# Side-chain swaps in an antibody against a DNA-packaging protein

Target, a DNA-packaging protein (possibly one domain of it): MNEIIKKIIEEVRQEFALSPFDTDSMIATYLKEGIYDIERIAGSQIDYDKDMQARVLLKNYVNYRRHGRLAEFKEVYAGEYTEIQIKYFNPILHERKD

Starting antibody Fv, numbered sequentially along each chain: VH: QITLKESGPTLVKPTQTLTLTCTFSGFSLSTGLMEDSWIRQPPGKALEWLASIINDDLDFNNPSLKSRLTVTKDTSKNQVVLTMTNMDPVDTATYYCARDSFSIIALDENNIWGQGTLVTVSS VL: DIQMTQSPSSLSTSVGDRVTITCRASQDINGFLAWYQQKPGKAPKLLIYAASKLASGVASRFSGSGSGTDFTFTISSLQPEDVATYFCQQDLTFSLTFGQGTKLEIK

Predicted starting complex, target first:
């Protein structure tokens, strides 16, 4: 729901102490980038209201992205990306043995 | 299963303000994460993005047209409205509304365009 | 803003030929690129998303490839019904940008 995007923008502002120069539109653009990046690895849509691990990963994506440190983010959070990939892996869709 | 339809005047005079309405119809199990956009296409020319809106209040405007554009969304009416001031004959184009998901997994099934409406700007 | 430069602007070729259209982004778009087909008087139709994923109901003769800033759209064997204008579009940001289009005709 679009309401979740408003919640995440507010959390990003509070948790990373964003200034008024960091506009909501800029944050939303970084959220779109992060959502695409995480879902590409997960192979599935993510409910960010319910998956707090993914939500935290997404918020950190935004913080690193806005500082131009996305390459560092990918290294530091590689383990979290792997955990997301495993969590959303569907063995029935990837391999059928029955 | 969602359809979009553009409505508004098909002929406007130079300097007038254009208001177009995009109306969403049909049943949706929408999960949010949707972008609603206005795009125009002059006859025989390329597509030009005008504006987008997410939520009810986060808008993005083509910077070359920013001072002329307002986009609003009324979720209770299933409508997205474009207002474009100071119309000129060069603004003659087919105007499309479109919806897309910014969840890449849902993008294919949620890439939906209206049929378009031709707006002619002339004396 | 991310600028999309598409080439060629027009192309005339024969039924059965391989068609290649290229698109270059002014910056890395992380593979978030779509290809559209547009026939006269109609809205664009999504063919390819995420650079290489075929949209539902789209013929397998259409394909896409590329990464970073350079992307390619291919029709493996041109059919008469493929006469249209083709556009690339970056989908990384909310500020959508389109290539100039390629008008495809049959000789």
């Amino acid at each position: 729901m679009n309401e979740i995007i408003k919640k995440i923008i507010e959390e990003v502002r509070q948790e990373f102490a964003l200034s008024p120069f960091d506009t909501d539109s800029m944050i939303a653009t970084y959220l779109k980038e992060g959502i695409y990046d995480i879902e590409r690895i997960a192979g599935s849509q993510i409910d960010y209201d319910k998956d707090m691990q993914a939500r935290v990963l997404l918020k950190n994506y935004v913080n690193y992205r806005r500082h131009g440190r996305l390459a560092e983010f990918k290294e530091v959070y590689a383990g979290e990306y792997t955990e997301i990939q495993i969590k959303y892996f569907n063995p029935i869709l990837h391999e059928r043995k029955d | 299963q969602i359809t979009l339809k553009e409505s508004g005047p098909t002929l406007v005079k130079p300097t007038q303000t254009l208001t177009l309405t995009c109306t969403f119809s049909g049943f949706s199990l929408s999960t949010g994460l949707m972008e609603d956009s206005w795009i125009r296409q002059p006859p025989g020319k390329a597509l030009e993005w005008l504006a987008s809106i997410i939520n009810d209040d986060l808008d993005f405007n083509n910077p070359s047209l920013k001072s002329r554009l307002t986009v609003t969304k009324d979720t209770s009416k299933n409508q997205v409205v474009l207002t474009m001031t100071n119309m000129d004959p060069v603004d003659t184009a087919t105007y499309y509304c479109a919806r897309d998901s910014f969840s890449i997994i849902a993008l294919d099934e949620n890439n939906i365009w209206g049929q378009g409406t031709l707006v002619t700007v002339s004396s | 803003d991310i600028q999309m430069t598409q080439s060629p602007s027009s192309l005339s070729t024969s039924v059965g030929d391989r068609v290649t259209i290229t698109c270059r982004a002014s910056q890395d778009i992380n593979g978030f690129l779509a290809w559209y087909q547009q026939k006269p008087g109609k809205a664009p139709k999504l063919l390819i998303y995420a650079a290489s994923k075929l949209a539902s109901g789209v013929a397998s003769r259409f394909s896409g490839s590329g990464s970073g800033t350079d992307f390619t759209f291919t029709i493996s064997s041109l059919q008469p019904e493929d006469v249209a204008t083709y556009f690339c579009q970056q989908d990384l940001t909310f500020s959508l940008t389109f290539g100039q289009g390629t008008k495809l005709e049959i000789k």

All structures and binding changes here are computational predictions, not experimental observations.

## 1. Light-chain N30E and D91F

With the starting design as the reference, what do light-chain N30E and D91F do?

Result: Predicted affinity falls, and the reference stays. In CDR-L3, F91 still touches target Y36 but lacks the aspartate's hydrogen bond to it and salt bridge to target K32. In CDR-L1, E30 loses a backbone hydrogen bond to target R40 and brings negative charge near target E33. Either swap could be responsible.

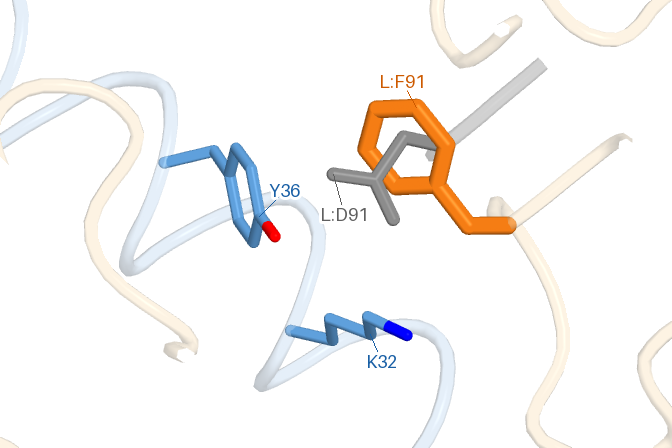
Light-chain D91F beside target K32 and Y36, with the old side chain gray, the new one orange and target residues blue. Each close-up shows one of several predicted models, with close polar atoms joined by dashes; the discussion ignores those that don't recur across predictions.

## 2. Light-chain F32Y and L92K

How does a mutant with light-chain F32Y and L92K compare?

Result: Predicted affinity rises, making this the new reference. Y32 in CDR-L1 stays against target Y36 but leaves target R40. K92 in CDR-L3 lies against target E33, as the leucine did. A positive side chain plausibly suits that acidic neighbor better, though neither swap is tested alone.

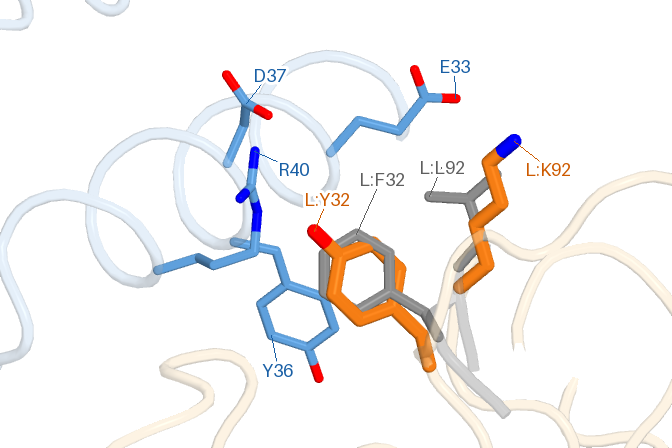
Light-chain F32Y and L92K with target E33, Y36, D37 and R40.

## 3. Heavy-chain N55D, light-chain Y32F and F94I

What follows from heavy-chain N55D together with light-chain F94I and the reversal Y32F?

Result: The calculation favors this mutant, which becomes the reference. In CDR-H2, N55 only grazed the target, whereas D55 meets target N2 and hydrogen-bonds to the backbone of target I5. Aspartate often suits the exposed backbone amides at the start of a helix. The pose shifts, and heavy-chain D56 gains hydrogen bonds to target N2.

Light-chain F32 now touches target K32, E33 and Y36, while the smaller light-chain I94 keeps only target A28. Light-chain D91 loses its salt bridge to target K32. No single swap can take the credit.

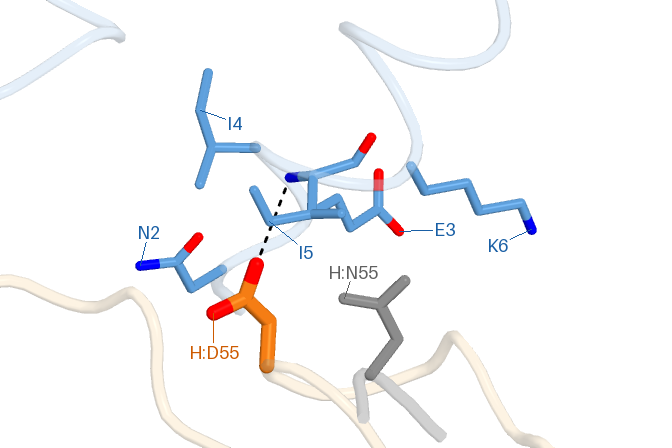
Heavy-chain N55D with target N2, E3, I4, I5 and K6.

## 4. Heavy-chain D56E, D57L and F60V

What happens when CDR-H2 receives heavy-chain D56E, D57L and F60V?

Result: Predicted affinity falls sharply, so the swaps are dropped. E56 keeps its charge but loses the hydrogen bonds to target N2. L57 removes a like-charge pairing with target E3, but also the salt bridge to target K6. Where F60 covered target D24, S25 and A28, valine reaches only S25.

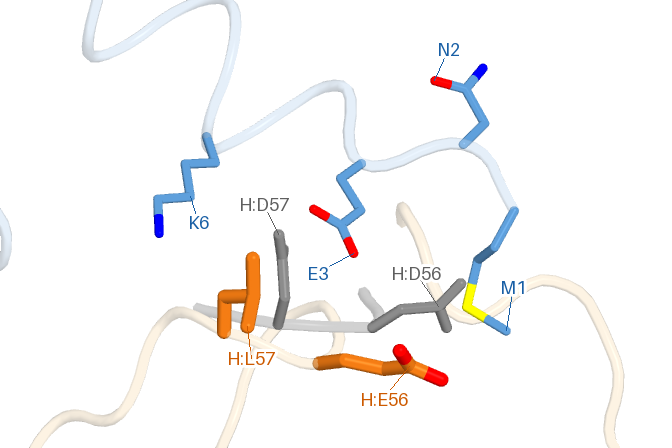
Heavy-chain D57L and D56E with target M1, N2, E3 and K6.

## 5. Light-chain G31K and S95L

How does the calculation respond to light-chain G31K and S95L?

Result: Predicted affinity is about the same, and the reference stands. Neither position, in CDR-L1 and CDR-L3 respectively, holds a steady target contact before or after, which probably explains the tolerance.

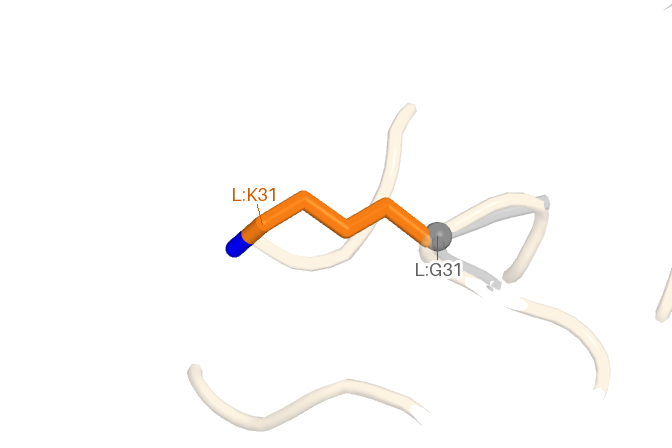
Light-chain G31K, with no target residue near enough to draw.

## 6. Heavy-chain L58G and F60W

What comes of pairing heavy-chain L58G with F60W?

Result: The pair is strongly disfavored by the calculation and is discarded. Glycine gives up the leucine's contacts with target I5 and K6. W60 keeps target D24 and A28 while trading S25 for I9. Nearby, heavy-chain I54, D55 and D56 lose interactions with target I5 or N2, suggesting that added flexibility or bulk unsettles CDR-H2.

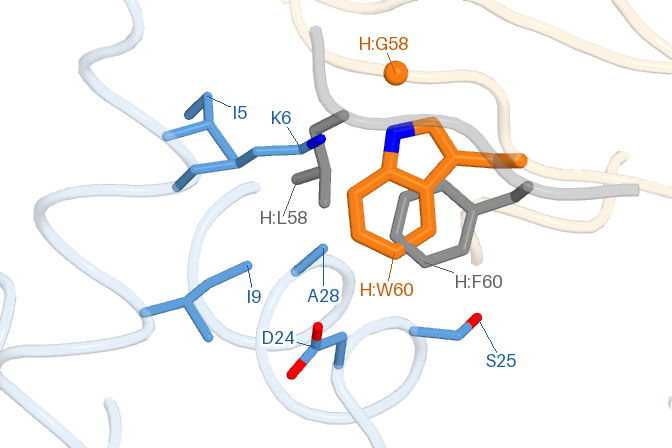
Heavy-chain F60W and L58G with target I5, K6, I9, D24, S25 and A28.

## 7. Heavy-chain L33F and I104V, light-chain F32G

How do heavy-chain L33F and I104V fare alongside light-chain F32G?

Result: There is a large fall in predicted affinity, and the reference is kept. Heavy-chain F33 in CDR-H1 adds contacts with target I4 and I35, and V104 in CDR-H3 still meets target Y36. However, light-chain G32 has no ring to lay against target K32, E33 and Y36, and heavy-chain D56 loses its hydrogen bonds to target N2. These losses may outweigh the extra packing.

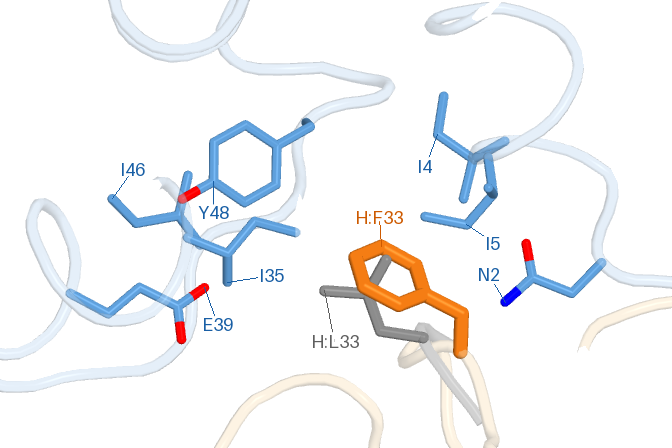
Heavy-chain L33F with target N2, I4, I5, I35, E39, I46 and Y48.

## 8. Heavy-chain F60T and I104E

What is the effect of heavy-chain F60T and I104E?

Result: The calculation strongly disfavors this mutant, and it is set aside. It cannot be placed reliably on the target, so its contacts are unknown. In the reference, F60 rests against target D24, S25 and A28, and I104 against target Y36. Polar replacements may serve these packing roles poorly.

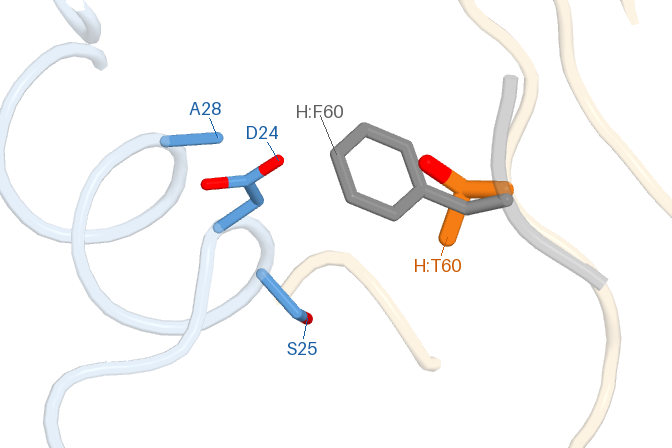
Heavy-chain F60T laid onto the reference pose, with target D24, S25 and A28.

## 9. Heavy-chain S30G and S103N

Where do heavy-chain S30G and S103N take predicted affinity?

Result: It falls, and neither swap is kept. S30 in CDR-H1 only brushed target Q45, and glycine makes no lasting contact. In CDR-H3, N103 preserves the serine's hydrogen bond to target E39, though heavy-chain I105 loses touch with target S44. These small differences do not clearly explain the fall.

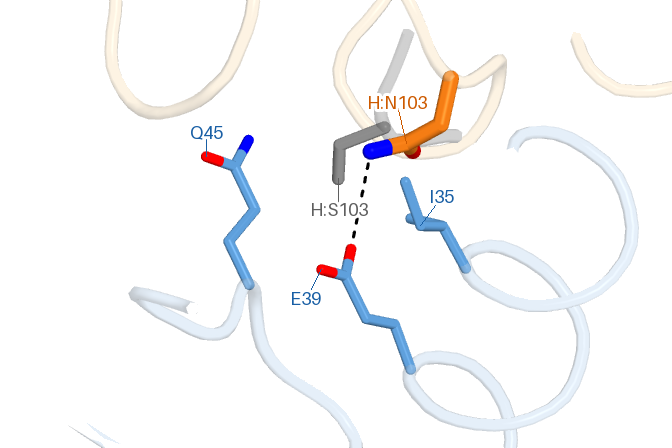
Heavy-chain S103N with target I35, E39 and Q45.

## 10. Heavy-chain F102W and I105S, light-chain D91I

How does a mutant carrying heavy-chain F102W and I105S plus light-chain D91I perform?

Result: It is disfavored by the calculation, leaving the reference in place. In CDR-H3, F102 nestles among target I5, A28, L31, K32 and I35, whereas tryptophan, although larger, loses L31 and I35. S105 scarcely reaches target E39, S44 and Q45, which the isoleucine covered. Light-chain I91 retains the backbone hydrogen bond to target K32, so poorer CDR-H3 packing is a plausible cause.

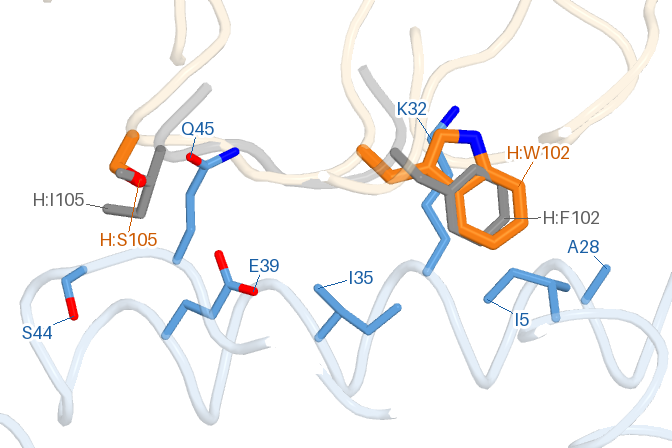
Heavy-chain F102W and I105S with target I5, A28, K32, I35, E39, S44 and Q45.

## 11. Heavy-chain E35Q and D59K

What do the charge swaps heavy-chain E35Q and D59K bring?

Result: Predicted affinity holds roughly level, and the reference is unchanged. Q35 in CDR-H1 gives up a salt bridge to target K32, while position 59 in CDR-H2 has no steady contact either way. The bridge seems dispensable, unless other changes offset its loss.

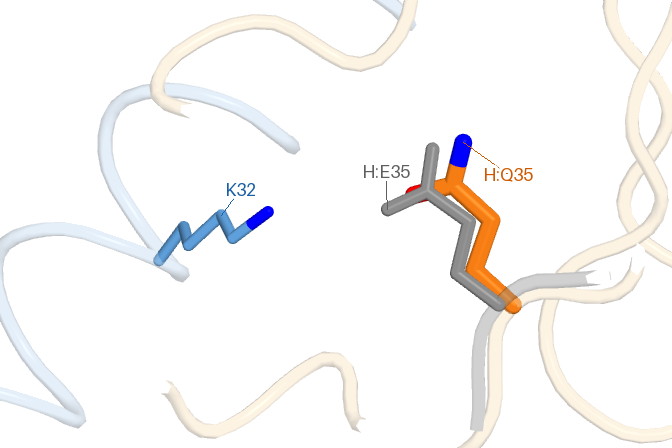
Heavy-chain E35Q with target K32.

## 12. Heavy-chain D56N, L58I and F60H

How do heavy-chain D56N, L58I and F60H compare with the reference?

Result: Predicted affinity falls steeply, and none is carried forward. N56 hydrogen-bonds to target E3 instead of N2, and I58 leaves target I5 for I9 and D24. The more polar H60 only skims target S25. Light-chain K92 also loses the salt bridge it makes with target E33 in the reference. Similar size appears insufficient to preserve this loop's fit.

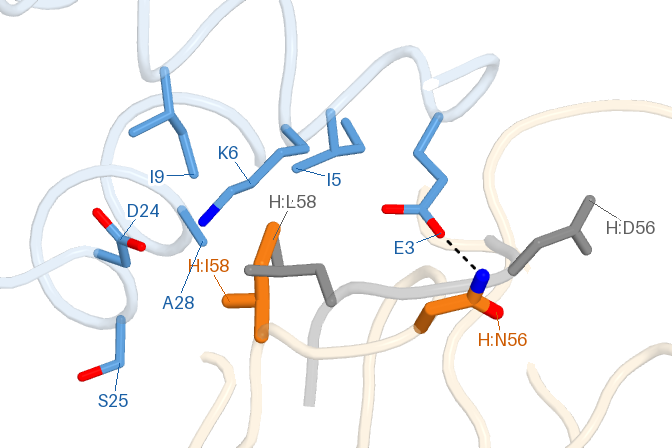
Heavy-chain L58I and D56N with target E3, I5, K6, I9, D24, S25 and A28.

## 13. Heavy-chain D59K, light-chain K92L and I94L

What if heavy-chain D59K accompanies light-chain K92L and I94L?

Result: The calculation disfavors the combination, so the reference stays. L92 touches target T29 and E33 but cannot form the salt bridge to E33, although it removes a positive charge near target R65. L94 still meets target A28, and heavy-chain K59 makes no steady contact. The lost bridge is a likely contributor.

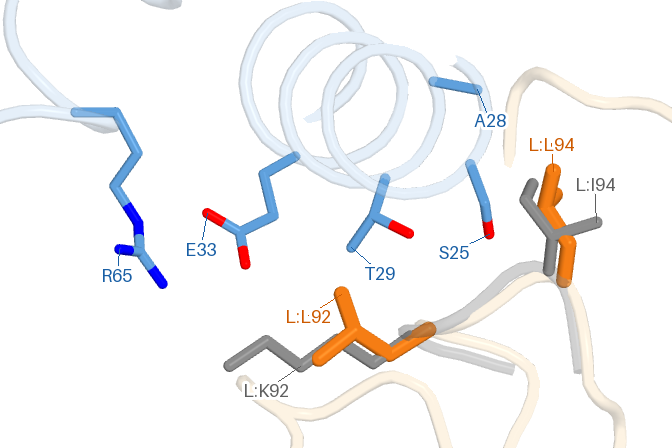
Light-chain K92L and I94L with target S25, A28, T29, E33 and R65.

## 14. Light-chain K92L and I94F

What happens when light-chain K92L and I94F restore the starting light chain?

Result: Predicted affinity falls, and the reversals are dropped. F94 regains target T29 and K32, and light-chain D91 recovers its salt bridge to target K32. Yet L92 loses the bridge to target E33, and heavy-chain D56 lets go of target N2. With heavy-chain D55 present, the calculation thus prefers light-chain K92 and I94 as a pair.

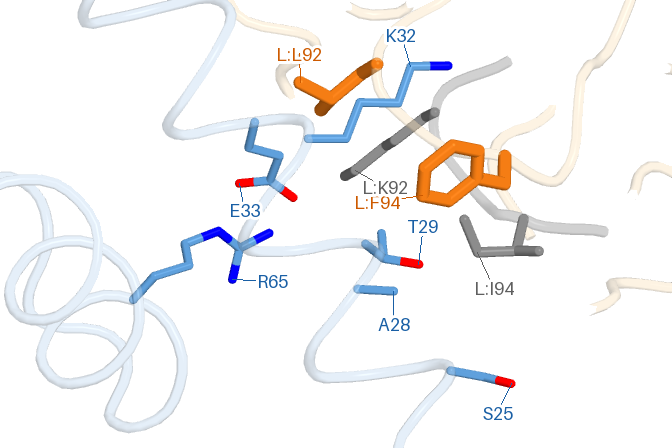
Light-chain I94F and K92L with target S25, A28, T29, K32, E33 and R65.

## 15. Light-chain K92R and I94L

How do the conservative swaps light-chain K92R and I94L fare?

Result: They are disfavored by the calculation and are not adopted. R92 keeps both the salt bridge to target E33 and the like-charge approach to target R65, while L94 moves from target A28 to S25. The bridge alone is apparently not enough, and shape at either position may matter.

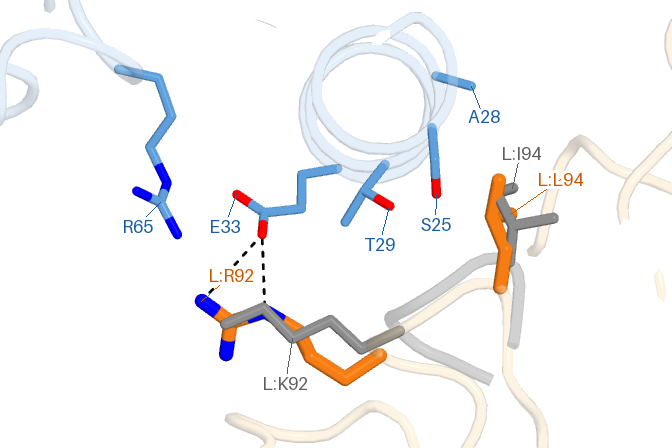
Light-chain K92R and I94L with target S25, A28, T29, E33 and R65.

## The final design and what the target wants

The best design is mutant 3, which carries heavy-chain N55D and light-chain L92K and F94I. Its predicted affinity is far above that of the start, and its interface is modelled with confidence.

Final sequence: VH: QITLKESGPTLVKPTQTLTLTCTFSGFSLSTGLMEDSWIRQPPGKALEWLASIIDDDLDFNNPSLKSRLTVTKDTSKNQVVLTMTNMDPVDTATYYCARDSFSIIALDENNIWGQGTLVTVSS VL: DIQMTQSPSSLSTSVGDRVTITCRASQDINGFLAWYQQKPGKAPKLLIYAASKLASGVASRFSGSGSGTDFTFTISSLQPEDVATYFCQQDKTISLTFGQGTKLEIK

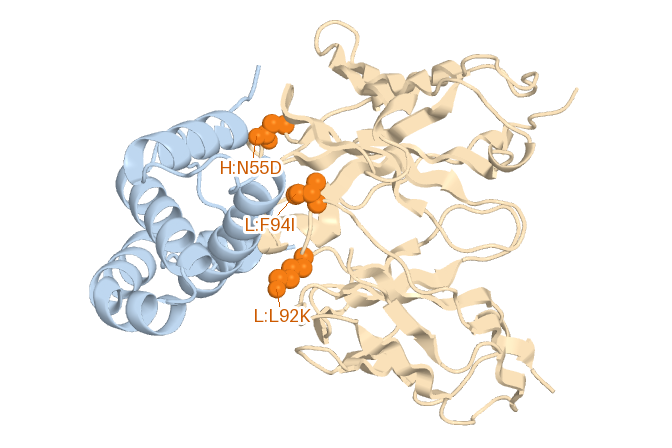
The whole final complex, with the target pale blue, the binder pale orange and side chains that differ from the start as orange spheres.

The predictions favor a CDR-H2 that holds the target's N-terminal end, with heavy-chain D55 and D56 hydrogen-bonding to its backbone and D57 pairing with target K6. They also favor fitted hydrophobic side chains on the heavy chain: L33 and L58 against target I5, F60 across target D24, S25 and A28, and F102 among target I5, L31 and I35. Heavy-chain I104 and I105 extend this packing to target Y36 and Q45, while the small, polar S103 hydrogen-bonds to target E39.

On the light chain, the favored set is an aromatic ring at 32 against target Y36, lysine at 92 beside target E33, and isoleucine at 94 on target A28.

Because swaps always come in groups, preferences at single positions remain inferences. The calculation argues against mutants that cut packing side chains down to glycine or serine, replace heavy-chain F60, disturb the hydrogen bonds to target N2, or put negative charge beside target E33.